A Minibinder for a Lipocalin-like Protein from Flavobacteriales

The target is a lipocalin-like domain-containing protein from Flavobacteriales, and the sequence used here may represent a single domain of it.

Target sequence: MSRKNLAYLIVFAFFLSFCSLKNEEDVINEHAIIGTWHWKESRGGFSGNEIVTPESTGVTIKLVFGANKKVIVFTNDVETGIYEYTVKMGKTIFDNELHYLLNFNQMSYVILNVDNKEMSIQDNFPDGYVLTYTK

Starting binder: SEEIEEIEEILEEMEELLDELEEAIERRRASGGRDPEAQAEIRQLFAELFKLLEALRAQLAPVRDGGMPEDVYARAREVSERFNELLREAQ

The two are predicted to dock like this:
Amino acid sequence: MSRKNLAYLIVFAFFLSFCSLKNEEDVINEHAIIGTWHWKESRGGFSGNEIVTPESTGVTIKLVFGANKKVIVFTNDVETGIYEYTVKMGKTIFDNELHYLLNFNQMSYVILNVDNKEMSIQDNFPDGYVLTYTK
Amino acid sequence: SEEIEEIEEILEEMEELLDELEEAIERRRASGGRDPEAQAEIRQLFAELFKLLEALRAQLAPVRDGGMPEDVYARAREVSERFNELLREAQ
């Protein structure tokens, strides 16, 4: 089974779960990402089963999204960048359906979920990671 | 192209650091875990490699729609897989 097919199945199944919840609060909005997020893990990659964490790498990442449309990136507690971000509906490389895309620093991510505790985003290119952040 | 050349430069640097990382892990293992200099080197190399991996991901995004030669993509996969294997081994 090709990794592209698995990635499409995961994204498709996850999207269907959102649609089936029938709760308007599950709809992604730009305000939901505002705040401070700590990188917890990244899963997937070229092999599809890679797991990368702050513990395994010795690297911490913190993202601070502001209402001013800026995201500040901290790596090992040092500010390493300030970027404009957008959250807009768009098509992914995985299917021709509309998804919420988080864009900053020339990267595009599919927002898989976001709530008051956790945010999961997926690299919008083949063999990327699903990255999980916590508040 | 200039984009492919940048990717290849990142991959070359990662390959060099992966060689150094493997050697440092072996020195730590041979010492029975009692080599703090090797341990510090391992930690530094992991952080440097992770930053290069982030840069590689950023460079791959613009060329993902078929602009990447298959051999360059295969090399990127091999480098990433080697990095993750060494991460697991060093735990």

The site on the target comprises a short helix bearing Ser56 and Thr57, strands bearing Trp39, Ile61, Met107, Asp123 and Tyr129, and loops that include Phe46 and Phe125 to Asp127. The 91-residue minibinder faces it with its second and third helices and the loop between them. All structures and binding effects described here, however plausible, are computed predictions rather than measurements. Each mutant is compared with the parent sequence, meaning the best design up to that point, and its mutations are carried forward only where stated.

1. Once leucine 87 is changed to phenylalanine, the design becomes a far weaker binder in the prediction. Leu87, in the binder's third helix, rests against target Ser56 and Thr57. The mutant has no reliably modelled bound position, which suggests that an aromatic ring is too bulky beside this short helix.

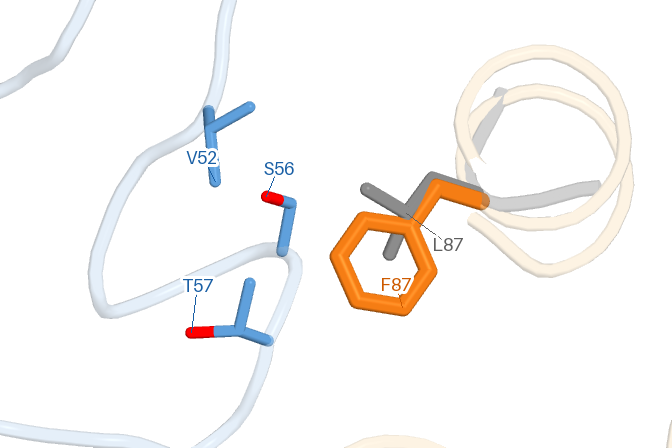
Leucine 87 (gray) to phenylalanine (orange), superimposed on the parent's pose, with target Val52, Ser56 and Thr57 in blue. Here and below, any dashes link polar atoms that lie close in one sampled model; the text counts only contacts that most of the models share.

2. The alanine 58 to glutamine mutant looks, by computation, like a better binder than the parent sequence. Both side chains reach from the second helix to target Met107. Glutamine may cover more of the methionine while offering an amide to nearby polar groups. This mutant becomes the parent sequence.

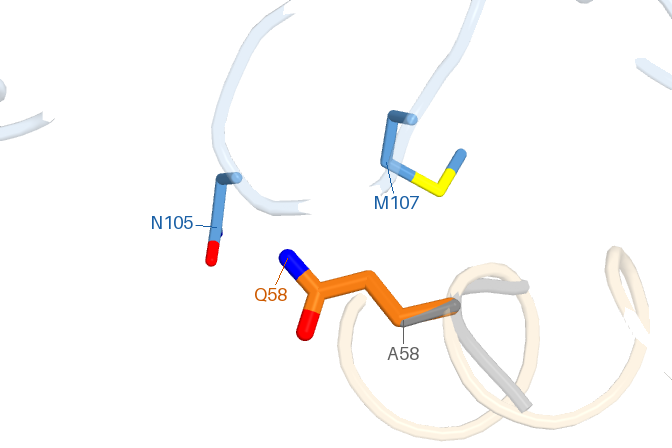
Alanine 58 to glutamine, with target Asn105 and Met107.

3. Following the mutation of lysine 51 to phenylalanine, predicted binding is essentially unaltered. The lysine, in the second helix, only grazes target Thr75, whereas the ring lies against it. Covering this small, partly polar residue apparently brings little benefit.

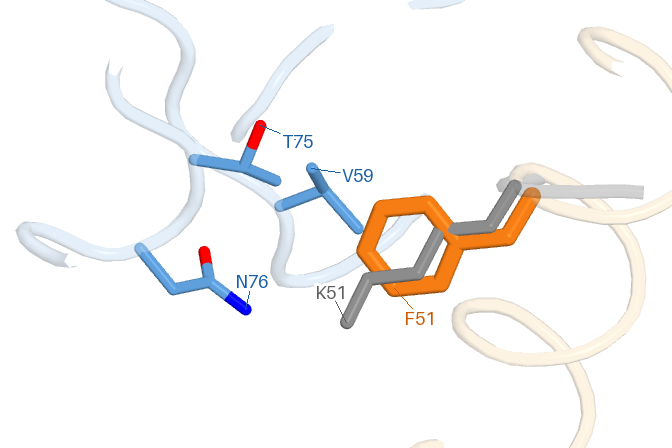
Lysine 51 to phenylalanine, with target Val59, Thr75 and Asn76.

4. With arginine 57 changed to proline, the binder is expected to bind far less tightly. Binder Arg57 forms a salt bridge with target Asp123 and lies against target Phe125 and Tyr129. Proline has neither the charge nor the reach, and it probably distorts the second helix as well. No convincing complex emerges.

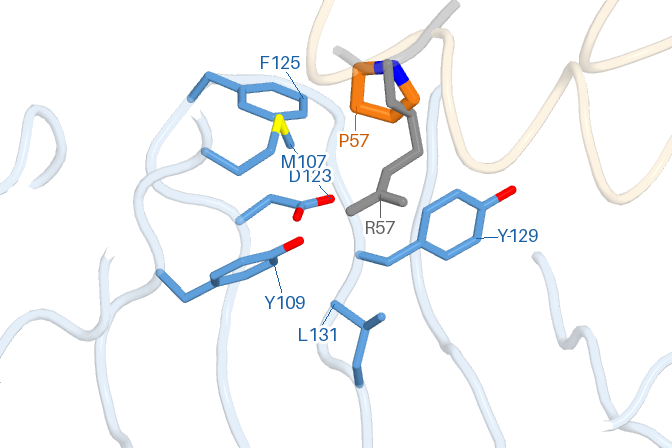
Arginine 57 to proline, superimposed on the parent's pose, near target Asp123, Phe125 and Tyr129.

5. Introducing the leucine 87 to tyrosine mutation sharply lowers the predicted affinity. In the parent sequence, the leucine fits against target Val52, Ser56 and Thr57. As with phenylalanine, the mutant cannot be placed with confidence, so a ring seems unsuitable with or without a hydroxyl.

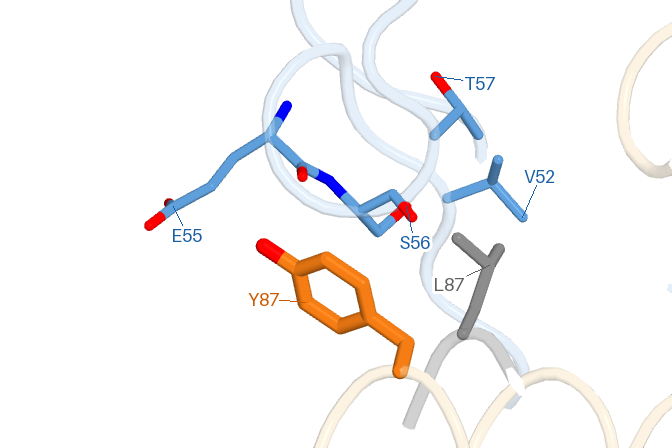
Leucine 87 to tyrosine, with target Val52, Glu55, Ser56 and Thr57.

6. Under the mutation of leucine 87 to isoleucine, the modelled interface becomes weaker. Isoleucine keeps the contact with target Ser56 but loses Val52 and Thr57. Binder Ala76 now meets target Phe46, and binder Ser80 hydrogen-bonds to target Glu50, without making up the loss. Since the two side chains are isomers, shape is the likely cause.

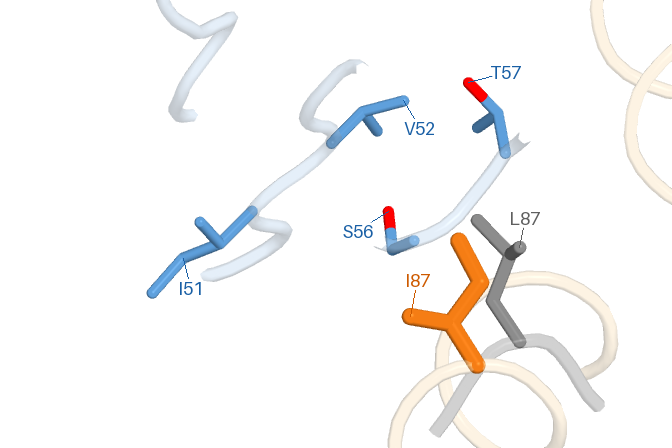
Leucine 87 to isoleucine, with target Ile51, Val52, Ser56 and Thr57.

7. The arginine 64 to phenylalanine mutant is predicted to bind about as well as the parent sequence. From the binder's connecting loop, Arg64 contacts target Phe125 and Pro126 and hydrogen-bonds to the proline's backbone. Phenylalanine keeps both contacts, and its nonpolar surface may compensate for the missing bond.

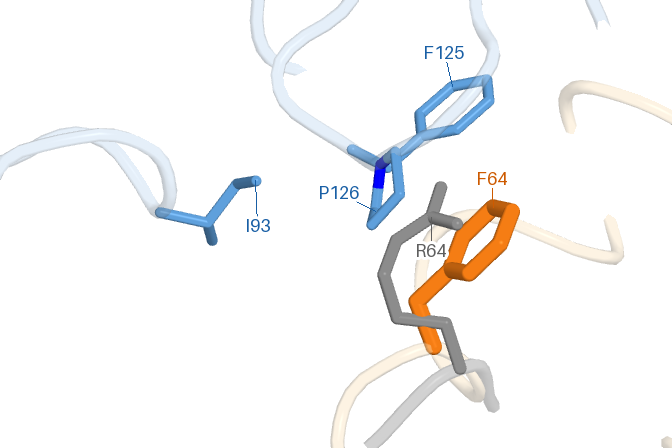
Arginine 64 to phenylalanine, with target Ile93, Phe125 and Pro126.

8. Following the mutation of arginine 64 to aspartate, computed binding is reduced. Aspartate makes no lasting contact with the target, and binder Tyr73 also loses its packing against target Phe46 and its hydrogen bond to Asp127. A short carboxylate probably cannot reach target Phe125 and Pro126, and it may be repelled by Asp127.

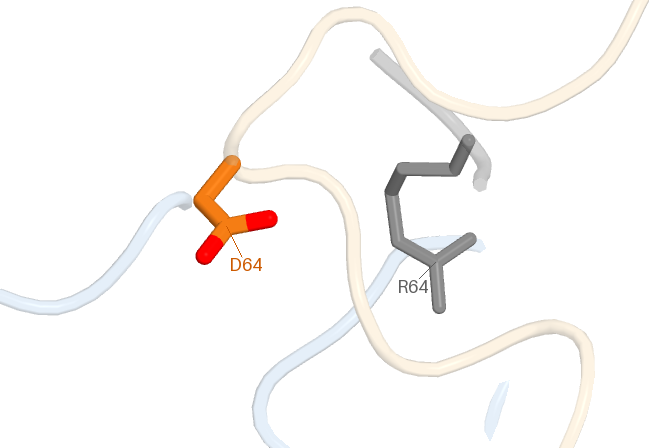
Arginine 64 to aspartate, with the parent superimposed on the mutant's pose and no target residue near enough to draw.

9. With phenylalanine 46 changed to leucine and aspartate 65 to asparagine, the binder is expected to bind far more tightly. Binder Phe46, in the second helix, leans on target Thr57, while the smaller leucine only skims Ser56 and Thr57. In the binder's loop, Asp65 has no stable partner, and Asn65 brushes target Ile93, Phe125 and Pro126. Binder Leu53 gains contact with target Tyr129, and binder Leu87 loses Thr57. These modest shifts do not explain so large a gain. Relief of crowding or removal of a negative charge could contribute, but neither mutation is tested alone. Both pass into the parent sequence.

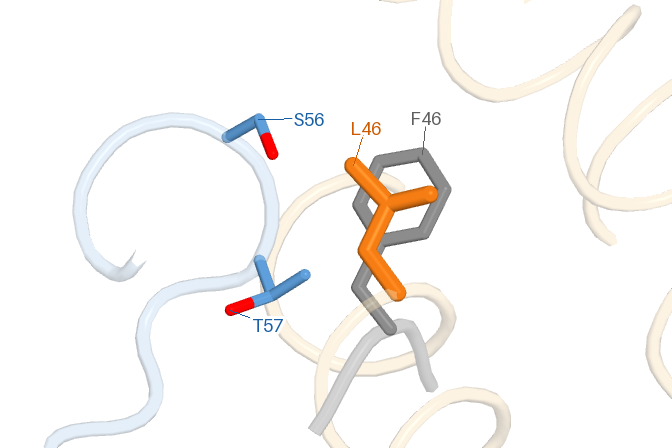
Binder phenylalanine 46 to leucine, with target Ser56 and Thr57.

10. Introducing arginine 43 to glutamine together with leucine 53 to methionine leaves the predicted affinity about the same. Both lie in the second helix. Either residue at position 43 scarcely reaches target Thr57, and methionine touches target Tyr129 more lightly than leucine does. Neither contact appears decisive.

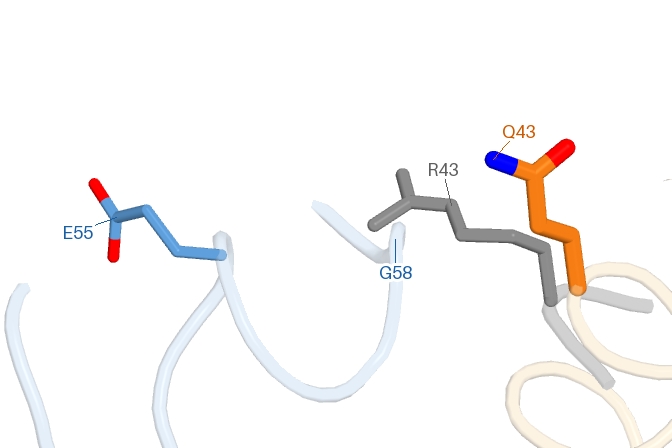
Arginine 43 to glutamine, with target Glu55 and Gly58.

11. Once arginine 57 is changed to glutamine, the design is predicted to be a far weaker binder, with no dependable bound arrangement. Glutamine suits a helix but cannot replace the salt bridge to target Asp123. This points to the arginine side chain itself, with its charge and its packing on target Tyr129, as the important feature.

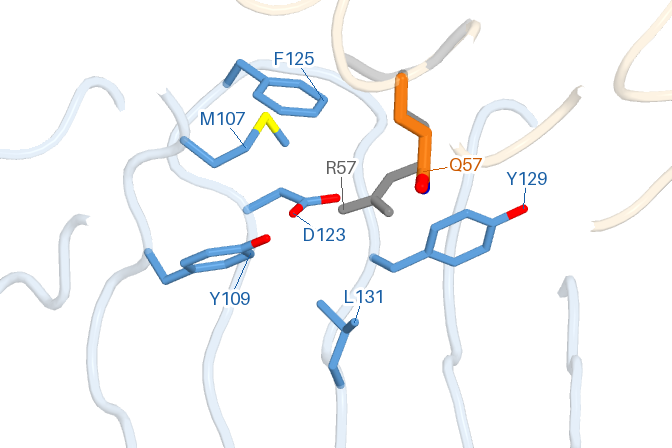
Arginine 57 to glutamine, superimposed on the parent's pose, near target Tyr109, Asp123 and Tyr129.

12. The leucine 60 to serine mutant looks like a better binder in the model. Leu60, in the second helix, has no persistent target contact, and serine only just reaches target Phe46. However, binder Leu56 and Arg64 now pack against that ring, and Arg64 gains a hydrogen bond to the backbone of target Asp127. The smaller residue plausibly lets its neighbours close in. This mutant becomes the parent sequence.

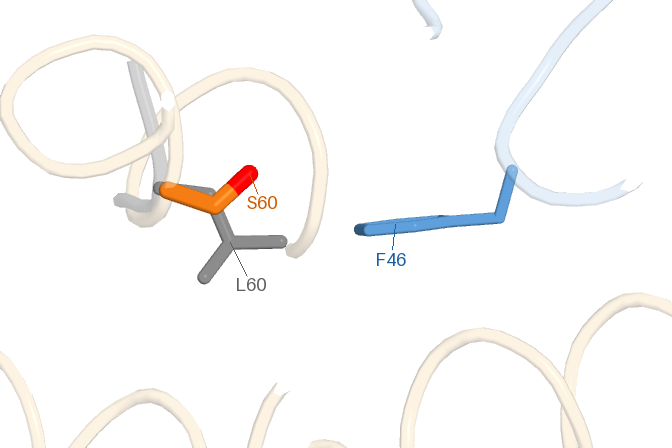
Leucine 60 to serine, with target Phe46.

13. Following the mutations of arginine 57 to glutamine and arginine 64 to lysine, predicted binding is greatly reduced. Lysine preserves the hydrogen bonds to the backbone of target Pro126 and Asp127. Binder Gln57 lies against target Phe46, Phe125 and Tyr129 but forms no salt bridge. Binder Gln58 also loses its hydrogen bonds to target Asn105, and binder Asn65 leaves Pro126. Given mutant 11, the change at position 57 is probably enough to account for the decline.

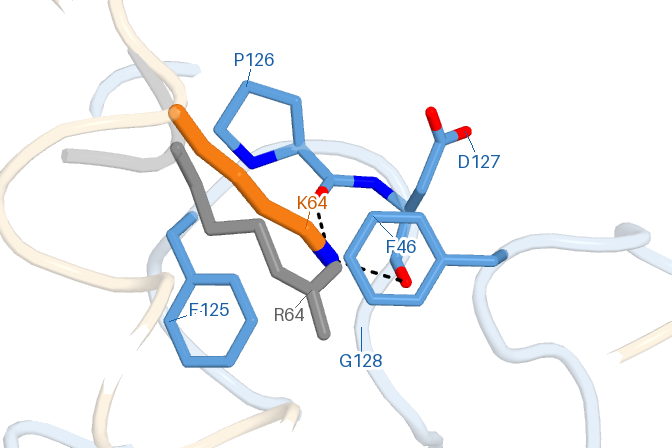
Arginine 64 to lysine, near target Phe46, Phe125, Pro126 and Asp127.

14. With serine 80 changed to glycine, the binder is expected to bind about as tightly. This third-helix position gives up its contact with target Phe46 and merely skirts Ser47 and Glu50. Compensation may come from binder Asn84, which hydrogen-bonds to the backbone of target Asn49, and binder Leu87, which reaches target Val52.

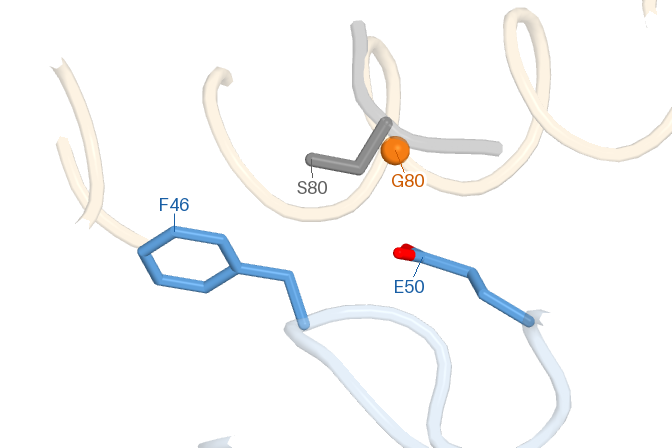
Serine 80 to glycine, with target Phe46 and Glu50.

15. Introducing leucine 46 to glutamine and leucine 87 to asparagine lowers the binder's computed affinity. Both new amides hydrogen-bond to the backbone of target Ser56, where the leucines offer only nonpolar contact, but binder Gln91 loses its own bond and packing there. The new bonds may not repay the cost of stripping water from the amides, although the two mutations cannot be judged separately.

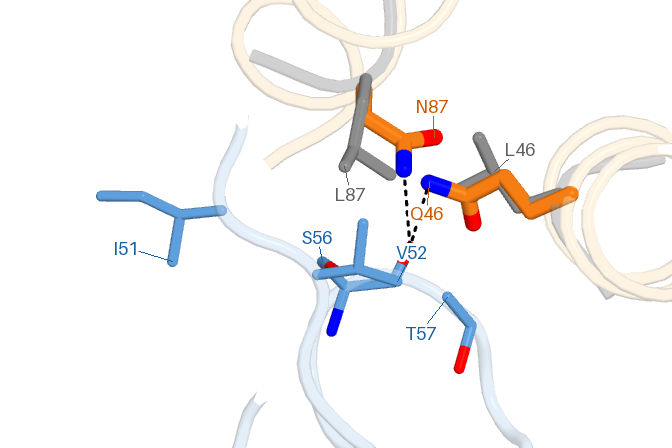
Leucine 87 to asparagine and leucine 46 to glutamine, with target Ile51, Val52, Ser56 and Thr57.

16. Under the mutation of phenylalanine 50 to serine, the predicted interface becomes far weaker. Phe50 projects from the binder's second helix into a largely hydrophobic patch of target Trp39, Val52, Thr57, Val59 and Ile61. Serine retains only Thr57, and binder Gln58 loses its hydrogen bonds to target Asn105. Uncovering the patch probably outweighs the new contacts of binder Arg57 with target Met107 and Tyr109.

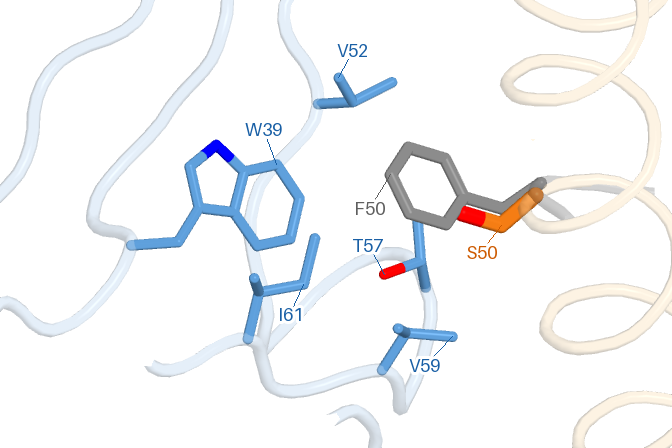
Phenylalanine 50 to serine, with target Trp39, Val52, Thr57, Val59 and Ile61.

17. Once serine 60 is changed to asparagine, the modelled binder becomes far weaker. Asparagine presses on target Phe46 and Phe125, and binder Arg64 loses both rings, although it gains contact with target Pro126 and a salt bridge to Asp127. Together with the result for leucine, this suggests that a larger residue at position 60 obstructs the arginine's packing.

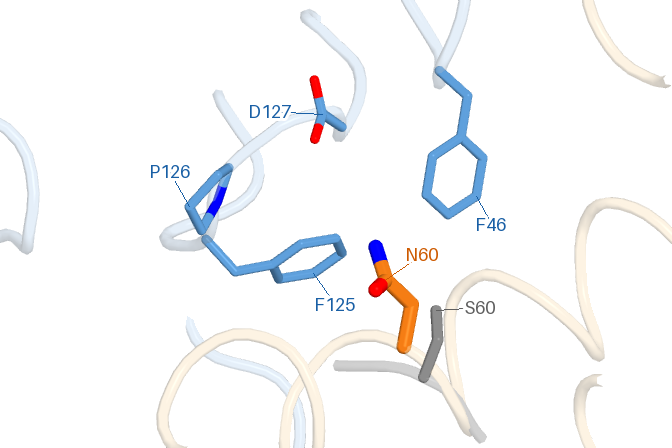
Serine 60 to asparagine, with target Phe46, Phe125, Pro126 and Asp127.

18. The mutant combining phenylalanine 50 to tyrosine with arginine 77 to alanine looks like a far worse binder in the prediction. It docks differently, with binder Tyr50 against target Phe125 and away from the hydrophobic patch. Position 77, in the third helix, contacts target Phe46 with either residue. The patch may not accommodate a hydroxyl, but the loss of the arginine could also contribute.

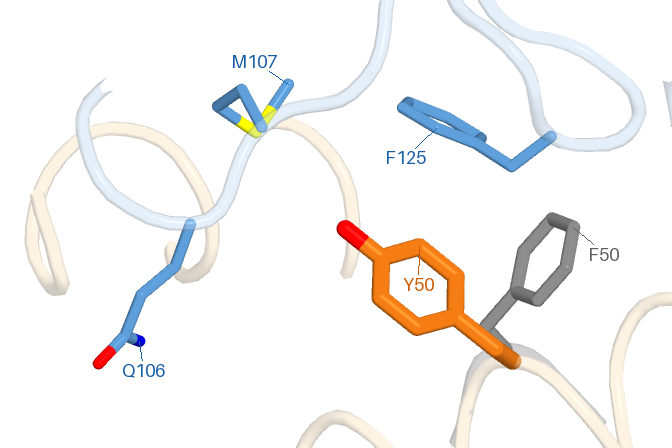
Phenylalanine 50 to tyrosine, with the parent superimposed on the mutant's pose, near target Gln106, Met107 and Phe125.

The best design overall is mutant 12, which carries alanine 58 to glutamine, phenylalanine 46 to leucine, aspartate 65 to asparagine and leucine 60 to serine. It is predicted to bind far better than the starting binder, and its interface is modelled with confidence.

Final binder: SEEIEEIEEILEEMEELLDELEEAIERRRASGGRDPEAQAEIRQLLAELFKLLEALRQQSAPVRNGGMPEDVYARAREVSERFNELLREAQ

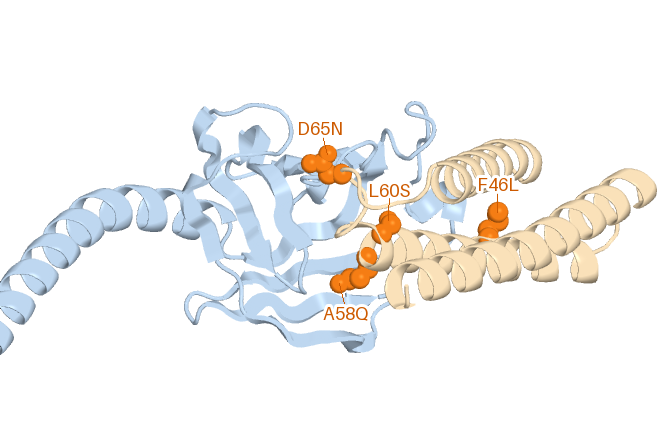
The final complex, with the target in pale blue, the binder in pale orange and the side chains that differ from the start as orange spheres.

For this target, the predictions favor a binder resting on three side chains: phenylalanine at position 50 for the hydrophobic patch around target Trp39, arginine at 57 for target Asp123 and Tyr129, and leucine at 87 beside target Ser56. Around these, they favor glutamine at 58 facing target Asn105 and Met107, a small serine at 60 that leaves room around target Phe46, and the binder pair Leu46 and Asn65. Binder position 64 appears to need a side chain large enough to reach target Phe125, while positions 43, 51, 53 and 80 tolerate the changes tried. The predictions argue against rings or isoleucine at 87, loss of the arginine at 57, a small polar residue at 50, a larger residue at 60 and aspartate at 64.